Mutations in a nanobody modelled against a TlpA family reductase

The target is a TlpA family protein disulfide reductase from Porticoccus sp.

Target sequence: MTKIASLFFGCSVLLLSACADREPTYPLLGGGEIRFSELQGKVVFINYWAEWCKPCRTEMPELNEVQKTLGDKVRVLAVNFDGIQGDQLAQQAKAMGIEFSILTEDPRSQFGVMPSGALPETLVIDQRGRFQKVLLGPQTVSGLEQVVTSLADDMDYPSGPGPNQ

Starting nanobody, numbered sequentially along the chain: EVQLVESGGGLVQAGGSLRLFCAASGFTSGGYVLAWLRQAPGKRREWVALITMYGKPYYADSVKDRFTISRDNAKNTVSLQMNSLKPEDTAIYFCARATDAGPDLWGQGTQVTVSS

The two are predicted to dock like this:
């Protein structure tokens, strides 16, 4: 009877604690929260911005339009690159003209993606919740529509009603 | 007149530590994103770490958990603590001021050499 009991002393408690909360939630500015599992079936664009970022400002109308017109296929989420919170975040987001959802916590680590060091930066998450790529620079409606179309074809999703798909 | 000046580079054995400093002069650094970049011989300049004007740090994957960027706006400085140094960290390290168009000012650089 060697030291088997001493080896179990610390591991069992830590493993139970580590498993207690498997999927993170991300608070929204203005209330509520999301889990990325709830967004499956949609392409997710996670857009990083800052008030000092001039091309971020120029793309906001395009991103607003993408959320408005493609909302059944797409979720657009904003994350402030400076990590500001509260009323300051609300004021800056309003001044930027952001009309889609704003996360107050950065989801980047859930996808294992490091910052590019440039803004605007848009992470593309596919319909199964998998990180696909980073888009650098200001985006357009037509550019993001093309991403959505290409990911729908690659996912082998049923594109419409069909009895034998 | 407007410049960034790096210091603290040198020769260190693998596993060692260095702290780089960058002094800004001719402008107030607190209104800018500040960054460290590096360039190894024959390689492209790559991003290492940056810190926003609100103090949020970001790191390249290759240095995460080993390097720490910090800023002291009262002293007009940014620093990079480099721990657990590896030979692949050997490079000229540049301090930079950044805007949305990328770095618009950088220094002459300081050499860091990590021997095996």
């Amino acid at each position: 009877m060697t030291k088997i009991a001493s080896l179990f002393f610390g591991c069992s408690v830590l493993l139970l604690s580590a498993c207690a909360d498997r999927e993170p939630t991300y608070p929204l500015l203005g209330g509520g929260e999301i889990r990325f599992s709830e967004l499956q079936g949609k392409v997710v664009f996670i857009n990083y911005w800052a008030e000092w970022c001039k091309p971020c400002r120029t793309e906001m109308p395009e991103l607003n339009e993408v959320q408005k017109t493609l909302g059944d296929k797409v979720r657009v989420l904003a994350v402030n690159f400076d990590g500001i919170q509260g009323d300051q975040l609300a004021q800056q987001a309003k001044a930027m003209g952001i009309e889609f959802s704003i996360l107050t916590e950065d989801p980047r680590s859930q996808f294992g993606v490091m910052p590019s060091g440039a803004l605007p930066e848009t992470l593309v998450i596919d319909q199964r919740g998998r990180f696909q790529k980073v888009l650098l620079g200001p985006q357009t409606v037509s550019g993001l529509e093309q991403v959505v179309t290409s990911l729908a074809d690659d996912m082998d999703y049923p594109s419409g009603p069909g009895p034998n798909q | 007149e407007v410049q960034l000046v790096e210091s603290g580079g040198g020769l260190v054995q693998a596993g060692g530590s260095l702290r780089l400093f960058c002094a800004a002069s001719g402008f107030t650094s607190g209104g800018y994103v500040l960054a460290w970049l590096r360039q190894a011989p024959g390689k492209r300049r790559e991003w290492v770490a940056l810190i926003t004007m609100y103090g949020k740090p970001y790191y390249a994957d290759s240095v995460k958990d080993r390097f720490t960027i910090s800023r002291d706006n009262a002293k007009n400085t940014v620093s990079l603590q480099m721990n657990s140094l590896k030979p692949e960290d050997t490079a000229i390290y540049f301090c930079a001021r950044a805007t949305d168009a990328g770095p618009d000012l950088w220094g002459q650089g300081t050499q860091v050499t990590v021997s095996s």

Every structure and effect described here is a computed prediction, and none draws on a binding measurement.

Round 1 introduces Val33Pro + Ala101Glu, and the variant outperforms the starting design in silico. In CDR1, proline lies against target Trp52 as valine did, while position 101 in CDR3 has no persistent target contact with either side chain. Elsewhere, nanobody Trp47 loses contact with target Pro115, and nanobody Tyr54 loses its hydrogen bond to target Glu51. Proline may stiffen the loop, but the contacts do not explain the gain or assign it to either mutation. Both are carried forward.

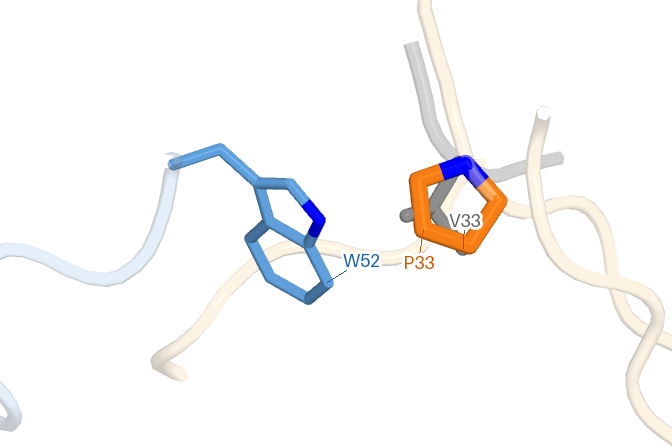
Val33Pro beside target Trp52, with the old side chain in gray, the new one in orange and target residues in blue. Each close-up shows one of several predicted models, with close polar atoms joined by dashes; the text goes by what most predictions agree on, which may be fewer bonds.

In round 2, Gly102Ile is predicted to destabilize the complex severely relative to the best design so far. This CDR3 glycine only grazes target Gly117 and Ala118, and with isoleucine the nanobody cannot be placed reliably. A branched side chain may not fit so close to the target loop, or CDR3 may need a backbone conformation that glycine adopts more easily. Glycine is retained.

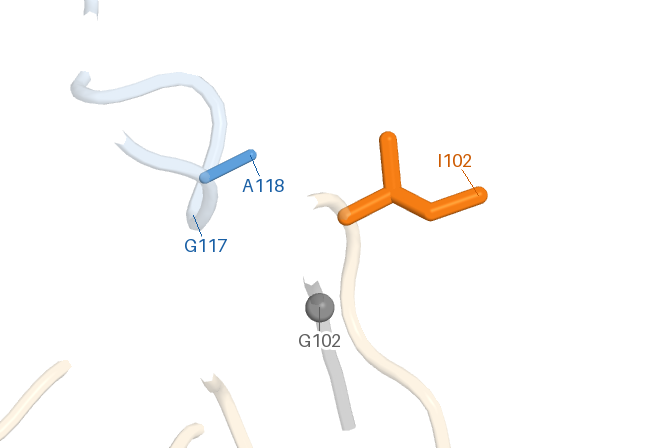
Gly102Ile with target Gly117 and Ala118.

Round 3 tests Tyr54Phe + Tyr58Pro in CDR2, and the pair underperforms by a wide margin in silico. Before mutation, Tyr54 rests against target Asp82, Ile84 and Gln88 and hydrogen-bonds to Gln88. Tyr58 contacts target Phe81, Arg108 and Pro115 and hydrogen-bonds to the Phe81 backbone. The variant has no dependable binding geometry. Phenylalanine lacks the hydroxyl needed for the bond to Gln88, and proline could distort the CDR2 backbone, so either may be responsible. Neither is kept.

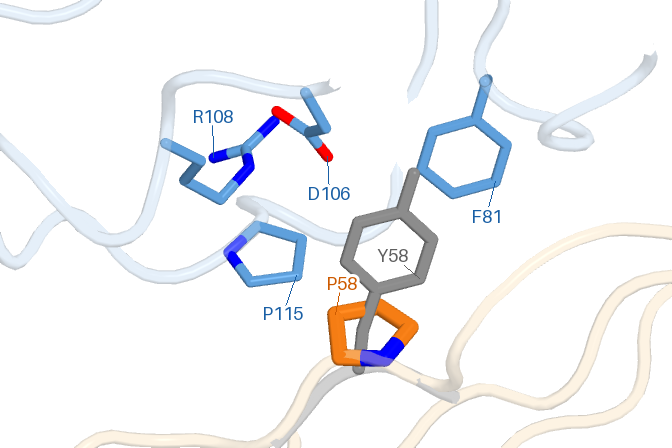
Tyr58Pro, overlaid on the earlier design's pose, with target Phe81, Asp106, Arg108 and Pro115.

Pro33Leu + Met53Leu, in round 4, is predicted to destabilize the complex greatly. Pro33 in CDR1 and Met53 in CDR2 both lie against target Trp52, and the variant yields no trustworthy model of the interface. Leucine keeps both positions nonpolar, which suggests that shape around the indole ring matters as well as hydrophobicity. The two effects cannot be separated, and the pair is discarded.

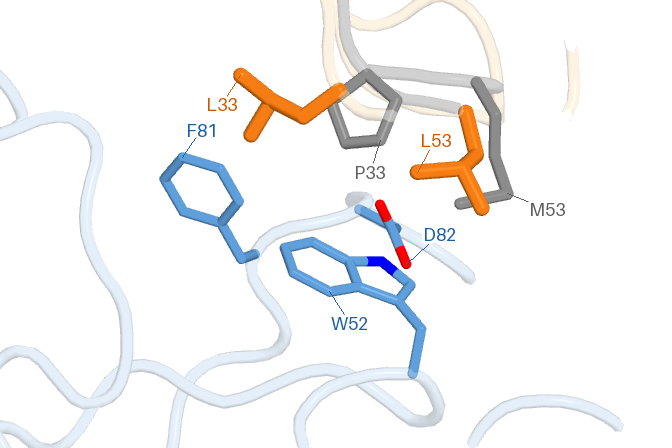
Pro33Leu and Met53Leu with target Trp52, Phe81 and Asp82.

Round 5 combines Leu50Phe + Lys56Glu, which underperforms sharply in silico. In CDR2 of the best design so far, Leu50 contacts target Phe81, while Lys56 lies against target Asp82 and forms a salt bridge with target Asp106. The variant's orientation is unresolved. Glutamate would bring negative charge to these aspartates, and phenylalanine could crowd Phe81. Both explanations are plausible, and both mutations are dropped.

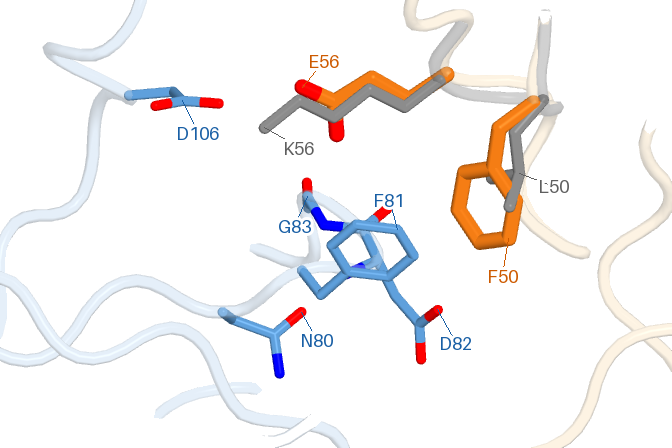
Leu50Phe and Lys56Glu, overlaid on the earlier design's pose, with target Phe81, Asp82 and Asp106.

With Tyr54Arg + Tyr58Phe in round 6, the predicted result is a strongly destabilized complex. No reliable arrangement of the two proteins emerges. Arginine replaces the ring that lies along target Asp82, Ile84 and Gln88 with a flexible, charged chain. Phenylalanine keeps the ring near target Phe81 but cannot make the side-chain hydrogen bond to its backbone. The round does not show which difference matters, and the tyrosines stay.

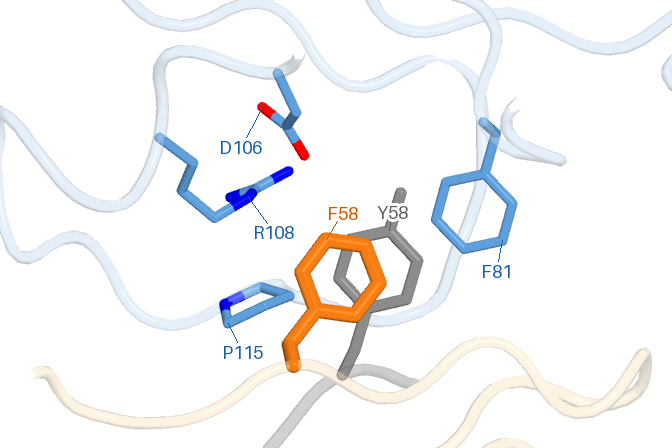
Tyr58Phe with target Phe81, Asp106, Arg108 and Pro115.

Round 7 introduces Pro57Thr + Asp100Tyr, and this pair is predicted to stabilize the complex. Position 57 in CDR2 makes no lasting target contact before or after. In CDR3, Tyr100 preserves the aspartate's contacts with target Trp52, Cys53 and Pro55 and its main-chain hydrogen bond with target Leu119, but gives up a hydrogen bond to the backbone of target Lys54. An aromatic ring may suit this largely nonpolar patch better than a carboxylate, although threonine could also help by relaxing CDR2. Both mutations enter the best design so far.

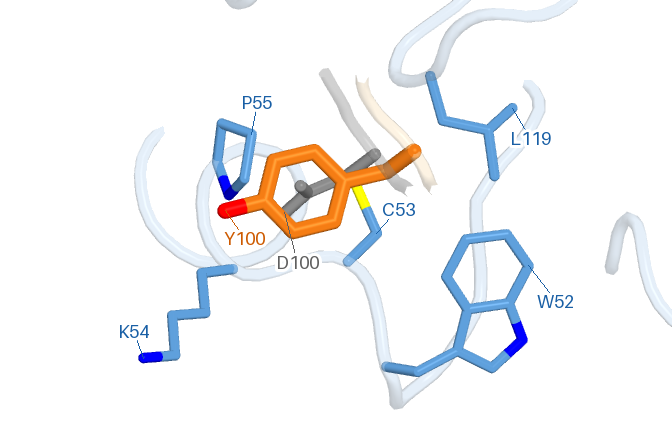
Asp100Tyr with target Trp52, Cys53, Lys54, Pro55 and Leu119.

In round 8, Ala98Leu outperforms the best design so far in silico. Neither side chain at this CDR3 position makes sustained contact with the target, but nanobody framework residue Trp47 gains a contact with target Ser116. The benefit belongs to this single mutation and is probably indirect, perhaps because leucine fills space within the nanobody and supports the loop. Leu98 is carried forward.

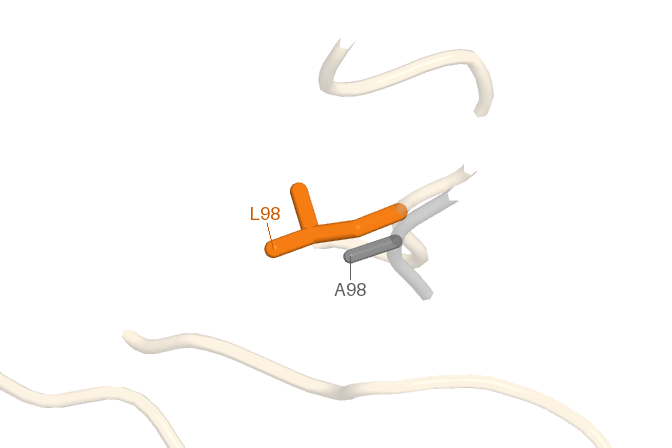
Ala98Leu, with no target residue near enough to be drawn.

Round 9 applies Tyr100Asp + Glu101Ala, and the variant underperforms in silico. Both mutations restore starting residues. Asp100 still contacts target Trp52, Cys53 and Pro55 and keeps the main-chain bond with target Leu119, but it lacks the contact that Tyr100 now makes with target Lys54. Ala101 loses the glutamate's faint contact with target Gly117 and Ala118. The result is consistent with a preference for the larger ring at position 100, without isolating it. Tyr100 and Glu101 remain.

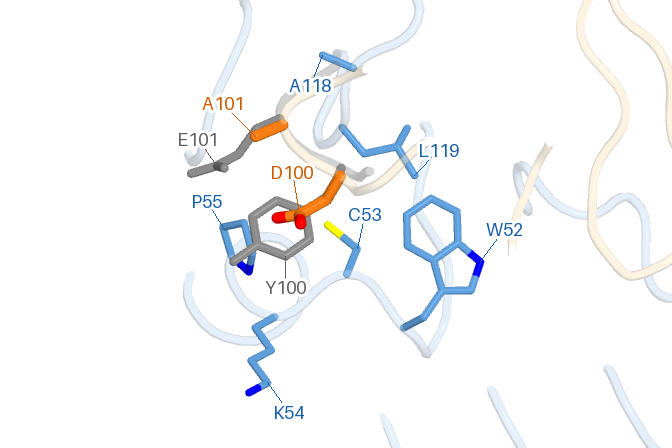
Tyr100Asp and Glu101Ala with target Trp52, Cys53, Lys54, Pro55, Ala118 and Leu119.

For Leu50Val + Thr52Asn in round 10, the prediction is a large destabilization of the complex. Nanobody Leu50 and Thr52 both contact target Phe81, and Thr52 also lies against target Asp82 and hydrogen-bonds to its backbone. The variant does not settle into a credible position. Valine may be too short to reach the aromatic ring, and asparagine may be unable to reproduce threonine's compact combination of packing and hydrogen bonding. The pair is not adopted.

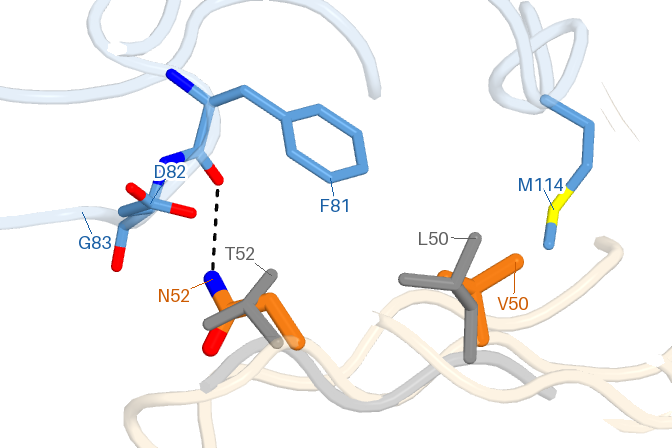
Leu50Val and Thr52Asn with target Phe81, Asp82, Gly83 and Met114.

Round 11 tests Tyr54Arg + Tyr100Lys, which underperforms heavily in silico. The mutations remove the rings that lie against target Asp82 and Ile84 on the CDR2 side and target Trp52 through Pro55 on the CDR3 side, and the interface can no longer be modelled with confidence. Lysine would also place positive charge near target Lys54. Arg54 recurs from round 6, again with a partner, so its own effect stays uncertain. Neither mutation is retained.

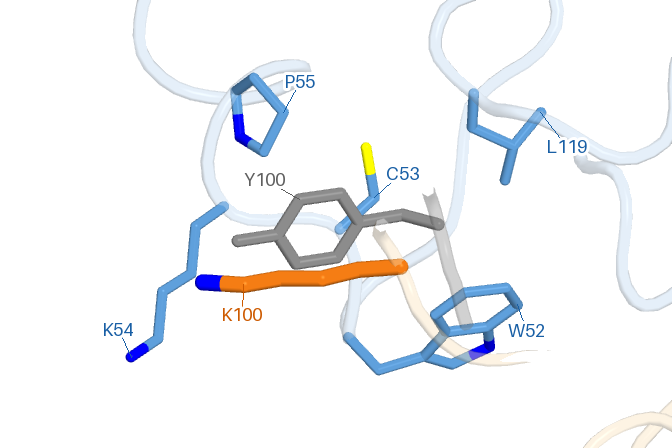
Tyr100Lys, overlaid on the earlier design's pose, with target Trp52, Cys53, Lys54, Pro55 and Leu119.

In round 12, Tyr58Val is predicted to leave the stability of the complex about unchanged. Valine keeps the contact with target Pro115 but loses those with target Phe81 and Arg108, including the hydrogen bond to the Phe81 backbone. Its neighbors appear to compensate: nanobody Leu50 reaches target Pro115, and nanobody Lys56 hydrogen-bonds to the backbones of target Asn80 and Phe81. The ring and hydroxyl of Tyr58 therefore seem dispensable, and their loss alone is unlikely to explain rounds 3 and 6. With no advantage from valine, Tyr58 stays.

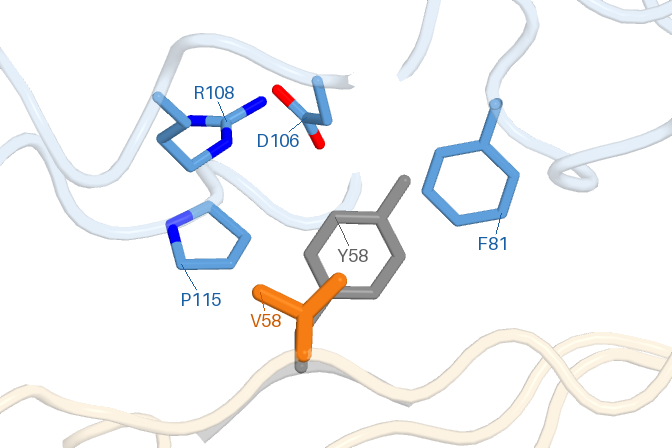
Tyr58Val with target Phe81, Asp106, Arg108 and Pro115.

Lys56Arg + Thr99Gly, the pair in round 13, underperforms markedly in silico. Arginine keeps the salt bridge with target Asp106 and the contacts with target Asp82 and Gly83. It packs less against Asp106 but adds a hydrogen bond to the backbone of target Asn80. In CDR3, Thr99 only brushes target Trp52 and Gly117, and glycine retains just the touch on Trp52. These modest differences do not account for so large a loss, though glycine may make CDR3 too flexible. Both mutations are set aside.

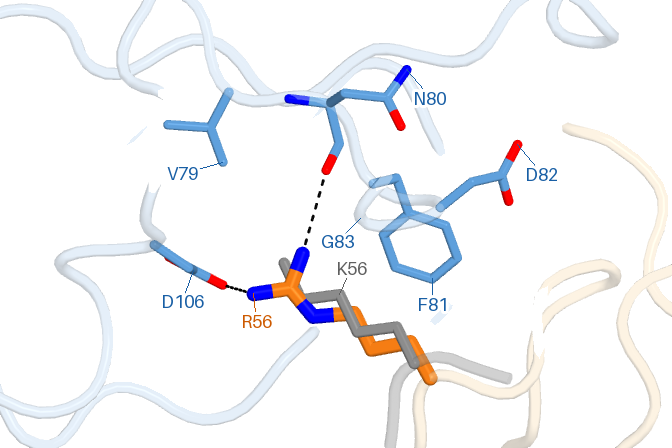
Lys56Arg with target Asn80, Phe81, Asp82, Gly83 and Asp106.

Round 14 introduces Tyr58Met + Gly102Leu and is predicted to destabilize the complex severely. Methionine replaces the ring beside target Phe81, Arg108 and Pro115, and leucine replaces a glycine that now forms a main-chain hydrogen bond with target Gly117. No convincing binding geometry is found. Since position 58 tolerates valine and isoleucine alone at position 102 is highly unfavorable, Gly102Leu is the likelier cause, although methionine is not tested separately. The pair is dropped.

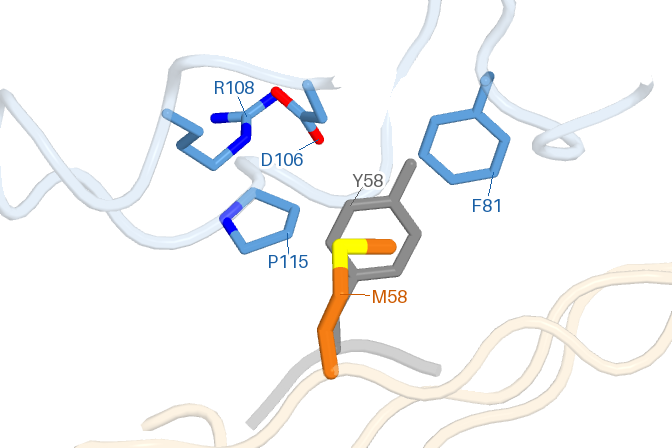
Tyr58Met with target Phe81, Asp106, Arg108 and Pro115.

In round 15, Leu50Phe + Tyr100Arg greatly underperforms the best design so far in silico. The variant's placement is too uncertain for its contacts to be read. As in round 5, phenylalanine may be too bulky where leucine meets target Phe81. Arginine, like lysine in round 11, exchanges the ring against target Trp52, Cys53 and Pro55 for a positive charge near target Lys54. Either could disrupt the interface, and neither is carried forward.

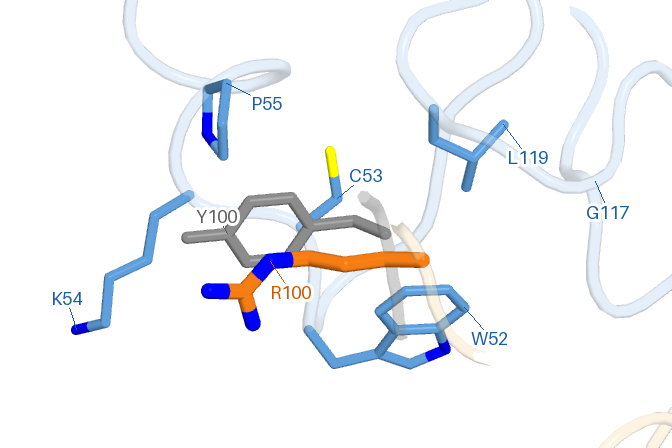
Tyr100Arg with target Trp52, Cys53, Lys54, Pro55, Gly117 and Leu119.

Round 16 tests Ser29Phe + Glu101Ser, which is predicted to destabilize the complex. Position 29 in CDR1 has no consistent target contact with either residue. Ser101 still grazes target Ala118 but no longer Gly117, and nanobody Ala60 gains a contact with target Met114. These peripheral changes offer no clear explanation. Rounds 1 and 9 also favor the design containing Glu101, but each comparison includes another mutation. Ser29 and Glu101 are kept.

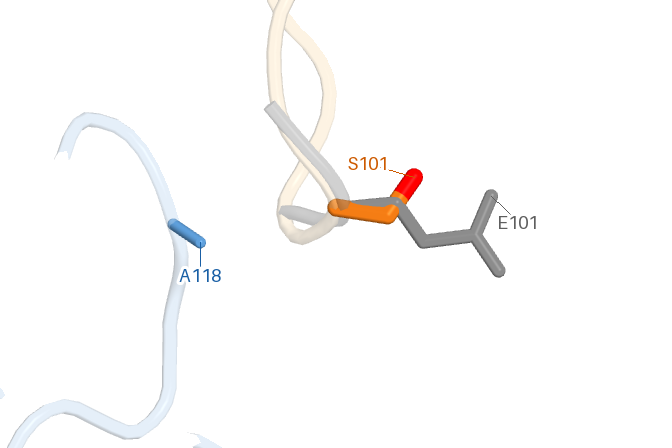
Glu101Ser with target Ala118.

The best design overall is the one from round 8, carrying Val33Pro + Pro57Thr + Ala98Leu + Asp100Tyr + Ala101Glu. It far outperforms the starting nanobody in silico, and its interface is predicted with moderate confidence.

Final sequence: EVQLVESGGGLVQAGGSLRLFCAASGFTSGGYPLAWLRQAPGKRREWVALITMYGKTYYADSVKDRFTISRDNAKNTVSLQMNSLKPEDTAIYFCARLTYEGPDLWGQGTQVTVSS

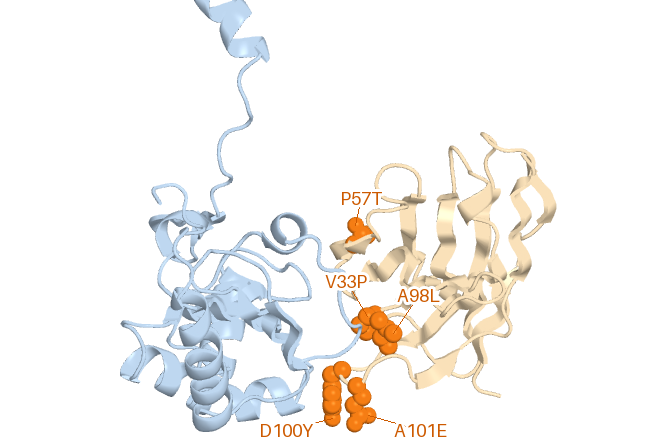
The whole final complex, with the target in pale blue, the nanobody in pale orange and side chains that differ from the start as orange spheres.

Against this target, the predictions favor close nonpolar packing around target Trp52, supplied by nanobody Pro33, Met53 and an aromatic Tyr100 that extends across target Cys53, Lys54 and Pro55. Along the target loop from Phe81 to Ile84, they favor a medium-sized aliphatic residue at nanobody position 50, a compact hydrogen-bonding threonine at 52 and a tyrosine at 54 that also reaches target Gln88. Nanobody Lys56 provides positive charge beside target Asp82 and Asp106, while position 58 accepts valine as well as tyrosine. Near target Met114 to Leu119, the favored arrangement uses nanobody Trp47 and main-chain hydrogen bonds from positions 100 and 102, with glycine at 102. Leucine is favored at 98 despite making no steady target contact.

The predictions argue most directly against a bulky side chain at nanobody position 102. They also disfavor designs with charge at 100, arginine at 54, negative charge at 56, a larger or smaller residue at 50, or glycine at 99, although each of those appears only alongside another mutation.